# Substitutions in a minibinder against bacterial cytochrome c

The starting design was a helical minibinder of 65 residues, modelled against a bacterial cytochrome c. No binding measurements enter this account; every structure and effect is a prediction.

Target sequence: MLNMKRQRVTYVVAAAVALAGAACGQRSAPSGSGSPAGVSEAYAPGLGELMTLQQMRHTKLWLAGQAGNWELAAYELDELGEGFDDVVKFHPTHKDSPVAPKDAIPRMMTQPLADLRAAVTKQDSASFVQTYDALTAGCNNCHEATNFAFNRVQRPETNPYPNQVFAPPKR

Starting binder sequence: MREEVDRILAGNGDTDARSWADFVLLARESLREDGSPKVRRAFRRIRRRARRLMTPDEFRRLEAA

The binder docked mainly through its second and third helices. On helix 2, Ser19, Asp22 and Phe23 met the target's Met108, while Trp20 lay against the target's Asn141, Glu144 and Ala145. Binder residues Ala27, Ser30 and Ala42 gathered around Pro98 in a target loop. From helix 3, Lys38 and Arg49 formed salt bridges with the target's Asp96 and Glu144, respectively.

Each candidate was compared with the baseline, the best design up to that point. All substitutions were in the binder.

## K38Q

Lys38, on helix 3, leaned on the target's Asp96 and paired with its charge. Carrying K38Q, the binder formed a predicted interaction about as strong as the baseline's, and the substitution was not kept. Glutamine still touched Asp96 without the salt bridge, and the binder's Val39 and Ile46 reached target Pro98. A neutral polar side chain seemed adequate here.

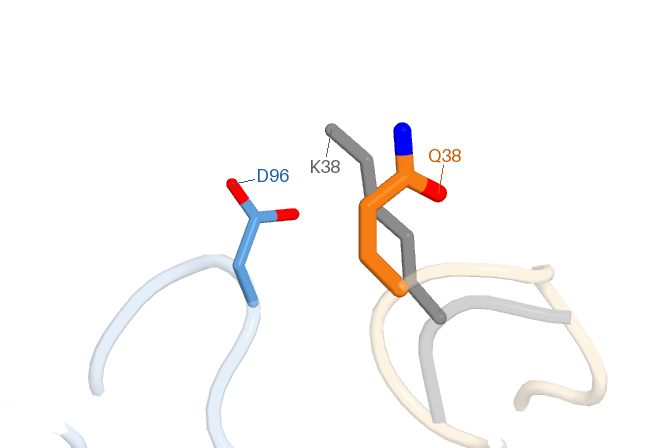
K38Q beside Asp96, with the old side chain in gray, the new one in orange and target residues in blue. Dashes in these pictures mark polar contacts in a single prediction; a bond that most other predictions lack is treated as absent in the text.

## M1V and A42F

Met1, at the binder's N-terminus, touched target Arg107, and Ala42, on helix 3, touched target Pro98. Once both substitutions were introduced, predicted binding was essentially unchanged, and the baseline stayed. Val1 had no steady partner, whereas Phe42 covered the target's Pro98 and Val99, and several helix 2 contacts rearranged. Gains and losses may have cancelled, but the separate effects were unknown.

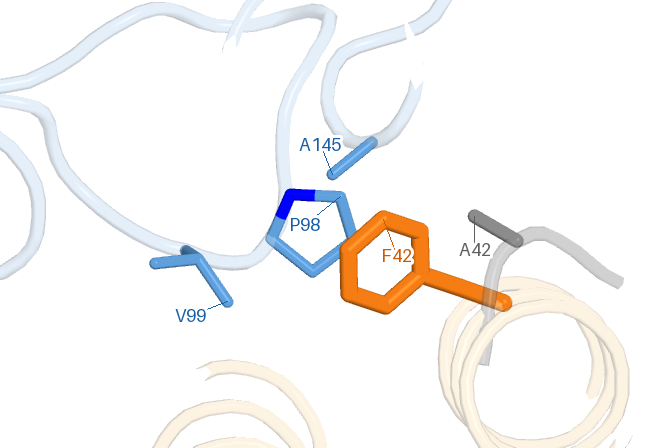
A42F with target residues Pro98, Val99 and Ala145.

## S19I

Ser19, on helix 2, rested against the target's Met108. Taken on its own, S19I appeared to favor binding in the model, and this candidate became the baseline.

Isoleucine kept the Met108 contact, and the binder's Phe23 gained the target's Ala104 and Arg107. Binder residues Asp16 and Trp20 lost their hydrogen bonds to target Asn141. A larger nonpolar surface against methionine probably outweighed that loss.

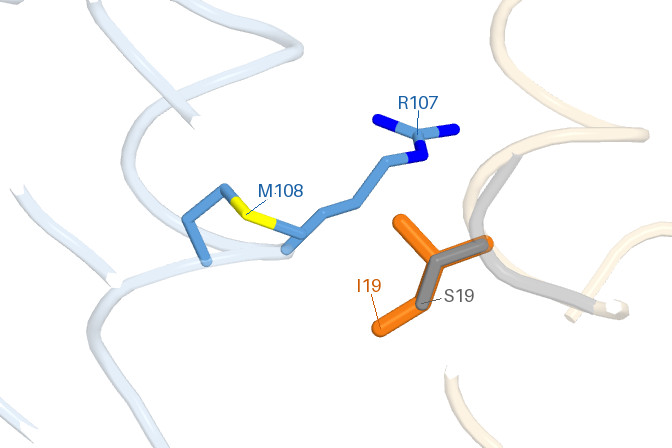
S19I near target Arg107 and Met108, with the old binder overlaid on the new pose.

## I19F

The newly placed Ile19 lay against target Met108. Basically, I19F pushed predicted binding downward, so isoleucine stayed.

The ring reached beyond Met108 to the target's Gly138, Asn141 and Cys142, and the hydrogen bonds to Asn141 returned. However, the pose shifted, and the binder's Ala27 and Ser30 let go of target Pro98. Extra bulk at one end of the helix may have levered the other end away.

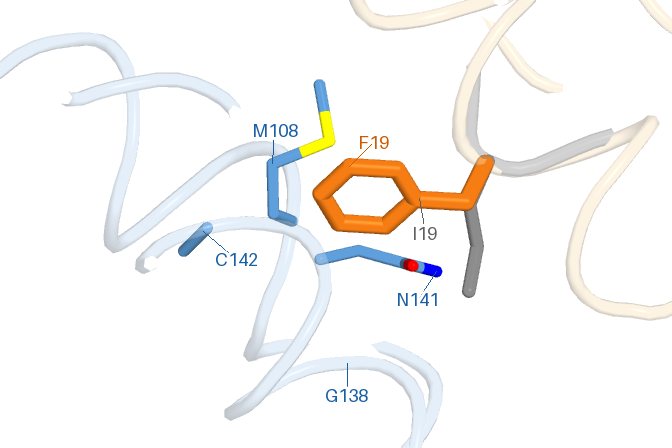
I19F near target Met108, Gly138, Asn141 and Cys142, with the old binder overlaid on the new pose.

## R49Q

In this baseline, Arg49 on helix 3 hydrogen-bonded to target Asn141 and formed a salt bridge with target Glu144. With R49Q, the computed interaction was weaker than the baseline's, and the candidate was dropped. Glutamine made no steady target contact. Shorter and uncharged, it probably could not replace either interaction.

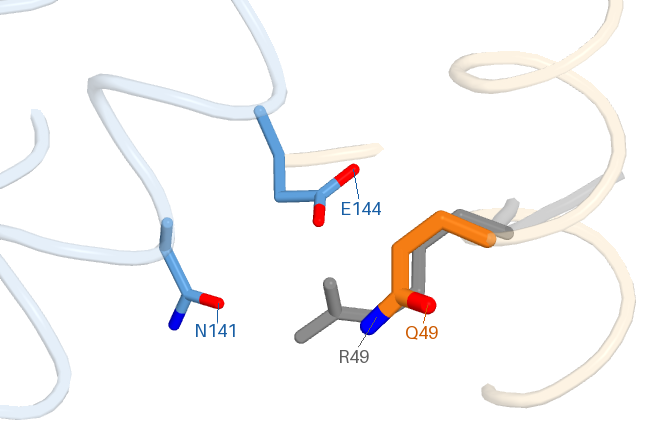
R49Q with target residues Asn141 and Glu144.

## A42K

Ala42 sat against the target's Pro98 and Asn147. Once A42K was introduced, the design became a far weaker binder in the prediction and was set aside.

Lysine kept those neighbors and hydrogen-bonded to the backbone of target Asp96, but the binder's Phe23, Ile46 and Arg49 lost contacts elsewhere. Since phenylalanine had been tolerated here alongside M1V, size alone was an unlikely cause. Confining a charge beside the proline may have been costly.

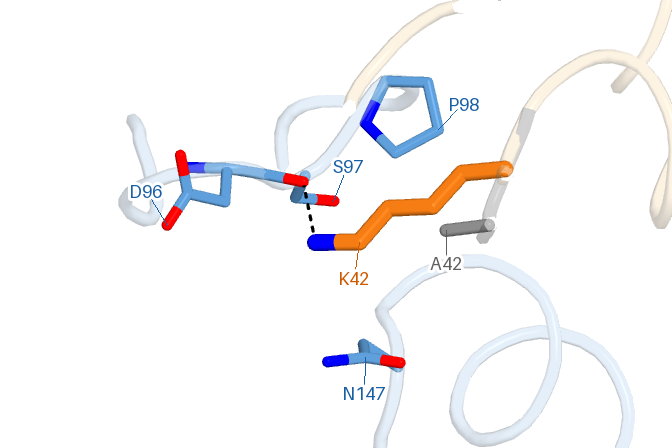
A42K with target residues Asp96, Ser97, Pro98 and Asn147.

## R49W

Arg49 linked the target's Asn141 and Glu144. By itself, R49W was predicted to disfavor binding, and arginine was retained. Tryptophan lay against Glu144 and hydrogen-bonded to it, but did not bond to Asn141. A neutral donor was presumably a poor replacement for a positive charge facing the carboxylate.

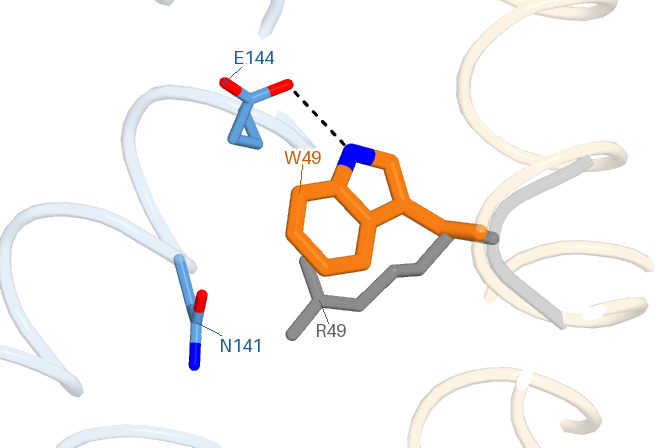
R49W with target residues Asn141 and Glu144.

## W20T

Trp20, on helix 2, spread across the target's Asn141, Glu144 and Ala145. In essence, W20T drove predicted binding sharply downward, and it was discarded. The candidate could not be placed reliably on the target, so its contacts were uncertain. Threonine was probably too small to cover the helical surface that the indole ring had buried.

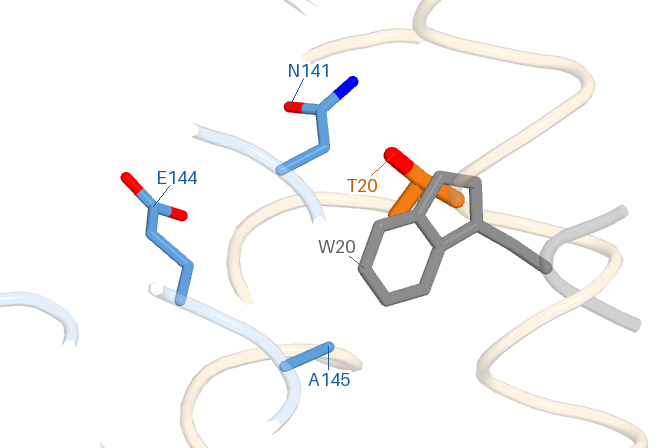
W20T with target residues Asn141, Glu144 and Ala145.

## R49I

Arg49, still paired with target Asn141 and Glu144, was next replaced by isoleucine. Carrying R49I, the binder roughly matched the baseline in its modelled interaction, and the baseline was unchanged.

Isoleucine rested against Glu144, while the binder's Arg45 took over the salt bridge. That handover had not appeared with glutamine or tryptophan, suggesting that Glu144 needed a positive partner but could accept one from either position.

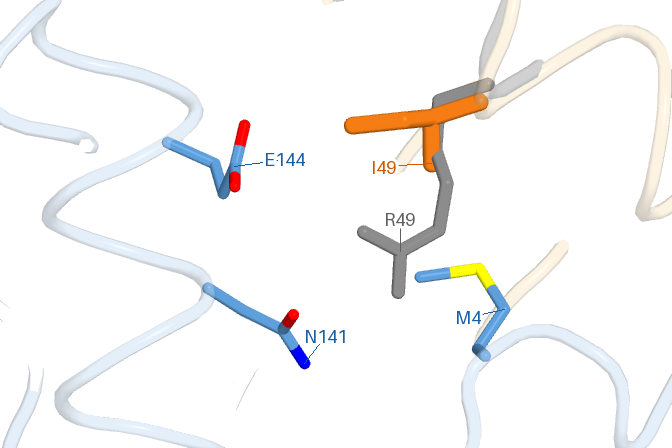
R49I with target residues Met4, Asn141 and Glu144.

## L26Y

Leu26, on helix 2, touched the target's Asp103. Once L26Y was introduced, the design was predicted to bind much less tightly, and leucine stayed.

Tyrosine hydrogen-bonded to Asp103 and also reached the target's Pro98 and Val99, while the binder's Ile46 lost Pro98. The added contacts did not explain so large a drop, though the rigid ring may have crowded the loop.

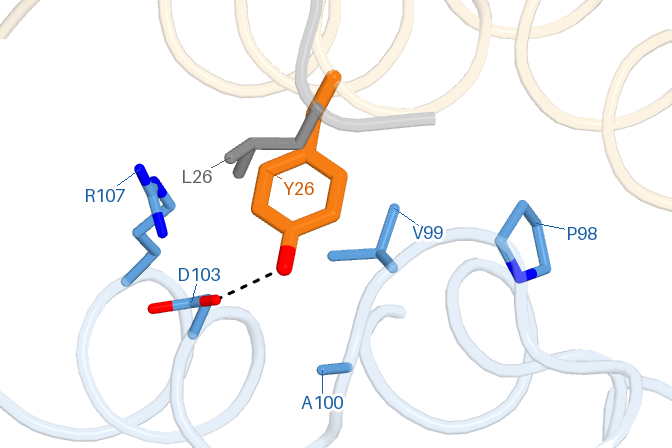
L26Y with target residues Pro98, Val99, Ala100, Asp103 and Arg107.

## V39I

Val39, on helix 3, met the target loop at Asp96 and Pro98. Taken alone, V39I appeared to favor predicted binding and was carried into the baseline. Isoleucine touched the same residues, so the contacts offered no direct explanation. Its extra carbon may have filled the space against the loop more snugly.

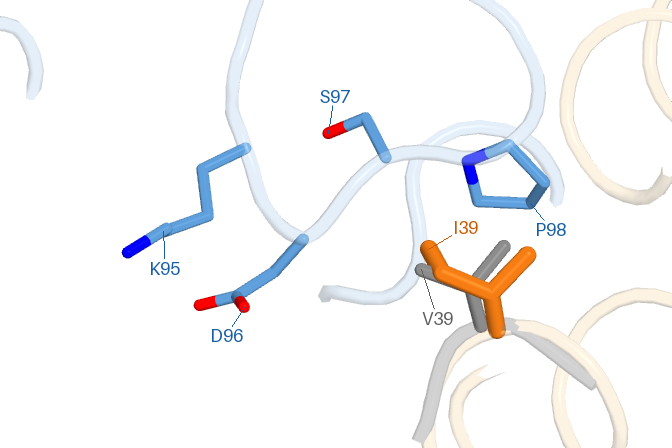
V39I with target residues Lys95, Asp96, Ser97 and Pro98.

## I19A

Ile19 now contacted both Arg107 and Met108 of the target. Basically, I19A sent computed binding steeply downward, and it was not kept.

Alanine reached only Met108 and the pose shifted, with contacts lost at binder residues Phe23, Ala42 and Arg49. Together with serine and phenylalanine, this suggested that a medium-sized hydrophobic side chain seated the helix best.

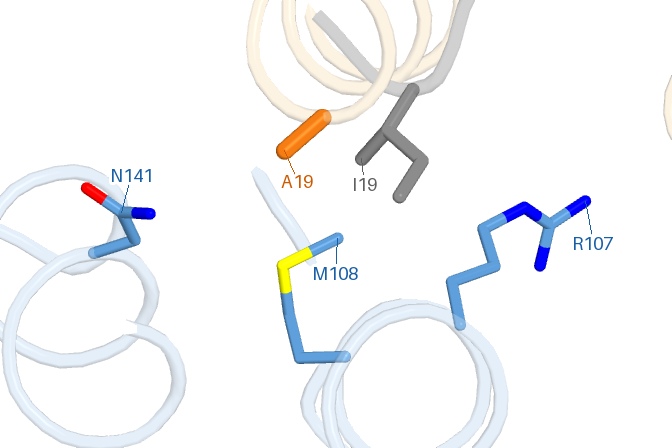
I19A with target residues Arg107, Met108 and Asn141.

## L26Y and A27I

On helix 2, Leu26 touched target Asp103 and Ala27 touched target Pro98. Carrying both substitutions, the binder had a far weaker predicted interaction than the baseline, and the pair was dropped. No dependable binding arrangement emerged. Crowding at the loop was plausible, but L26Y had already been damaging alone, so the role of A27I remained unclear.

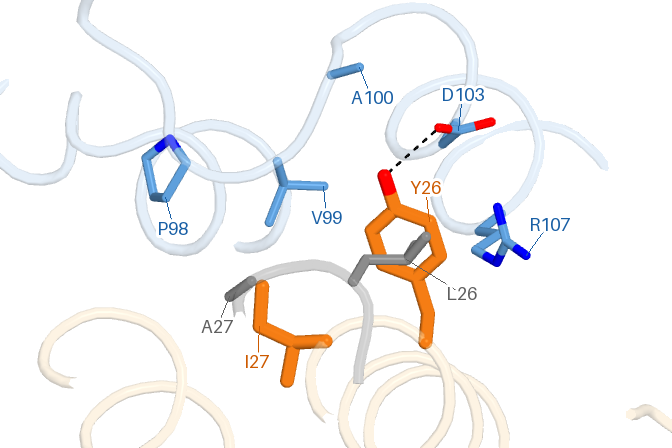
L26Y and A27I with target residues Pro98, Val99, Ala100, Asp103 and Arg107.

## D22E and E58Q

Asp22, on helix 2, now leaned on target Arg107 and formed a salt bridge with it; Glu58, on helix 4, had no lasting target contact. Once D22E and E58Q were introduced, the design became a tighter binder in the model, and both entered the baseline.

Glu22 kept the salt bridge, and Gln58 remained out of contact. The longer acid may have met the arginine more comfortably, or removing a distant negative charge may have helped. Neither substitution was tested alone.

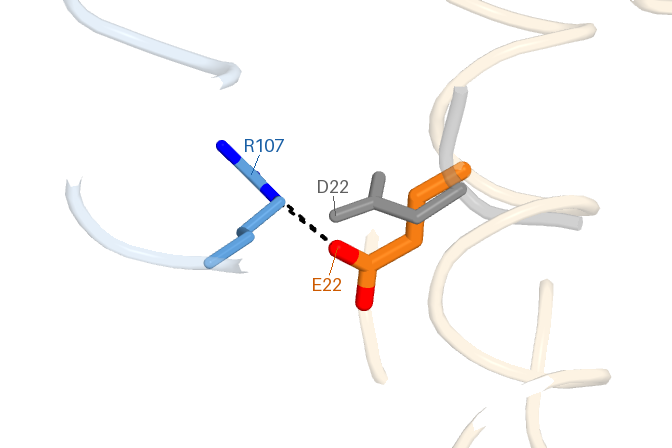
D22E with target residue Arg107.

## S30H

Ser30, on helix 2, touched target Pro98 and hydrogen-bonded to its backbone. On its own, S30H appeared about neutral for predicted binding, and serine was retained. Histidine kept the proline contact without the hydrogen bond, and the binder's Trp20 reached target Met108. The additional packing may have offset the missing bond.

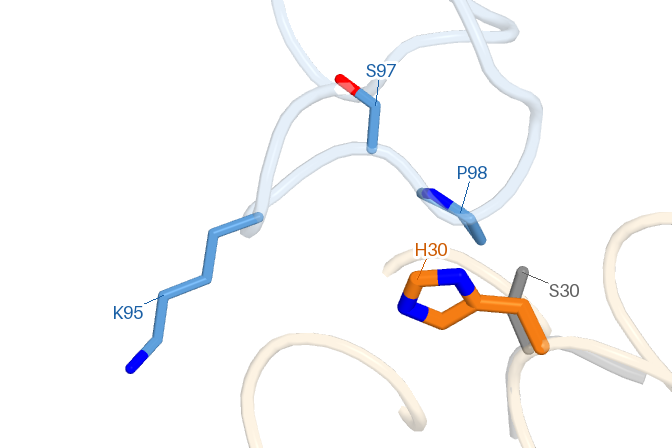
S30H with target residues Lys95, Ser97 and Pro98.

## K38L

Lys38 still lay against target Asp96 and formed its salt bridge. Put simply, K38L pushed predicted binding downward, so lysine stayed. Leucine touched Asp96 but offered its carboxylate no polar partner. Glutamine had been tolerated in the starting design, so polarity may have mattered more than charge.

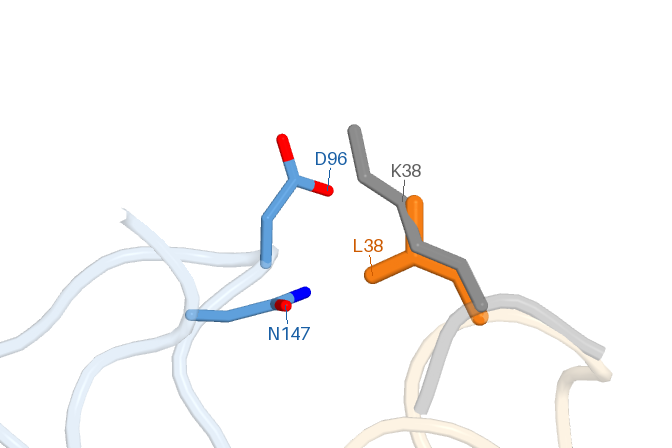
K38L with target residues Asp96 and Asn147.

## The final design

The best design overall carried S19I, D22E, V39I and E58Q. It was predicted to bind far better than the starting design, with a confidently modelled interface.

Final binder sequence: MREEVDRILAGNGDTDARIWAEFVLLARESLREDGSPKIRRAFRRIRRRARRLMTPDQFRRLEAA

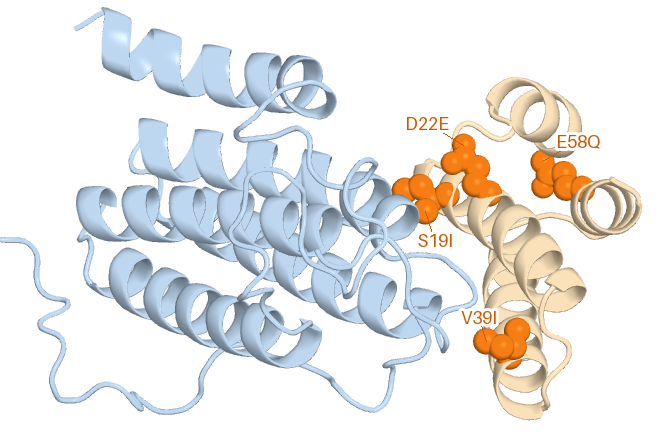
The final complex, with the target in pale blue, the binder in pale orange and the side chains that differ from the start as orange spheres.

## What this target wants from a binder

The predictions favored a hydrophobic core on helix 2. Binder position 19 did best with a medium-sized, branched side chain against target Arg107 and Met108, and position 20 with a broad ring across target Asn141, Glu144 and Ala145. Phe23 sat centrally in this core, although it was never varied.

Around the target's Pro98 loop, the favored design used nonpolar side chains: isoleucine at binder positions 39 and 46, and alanine at 27 and 42. Nearby, leucine at 26 met target Asp103, and position 30 accepted serine or histidine.

At the edges, the predictions favored lysine or glutamine at binder position 38 for target Asp96, and an arginine from position 49 or 45 for target Glu144. An acid at position 22 paired with target Arg107.

The choices to avoid, by these predictions, were very small or aromatic residues at 19, a small residue at 20, tyrosine at 26, leucine at 38, lysine at 42, and glutamine or tryptophan at 49. A new hydrogen bond was no guarantee of stronger predicted binding, especially when contacts elsewhere were lost.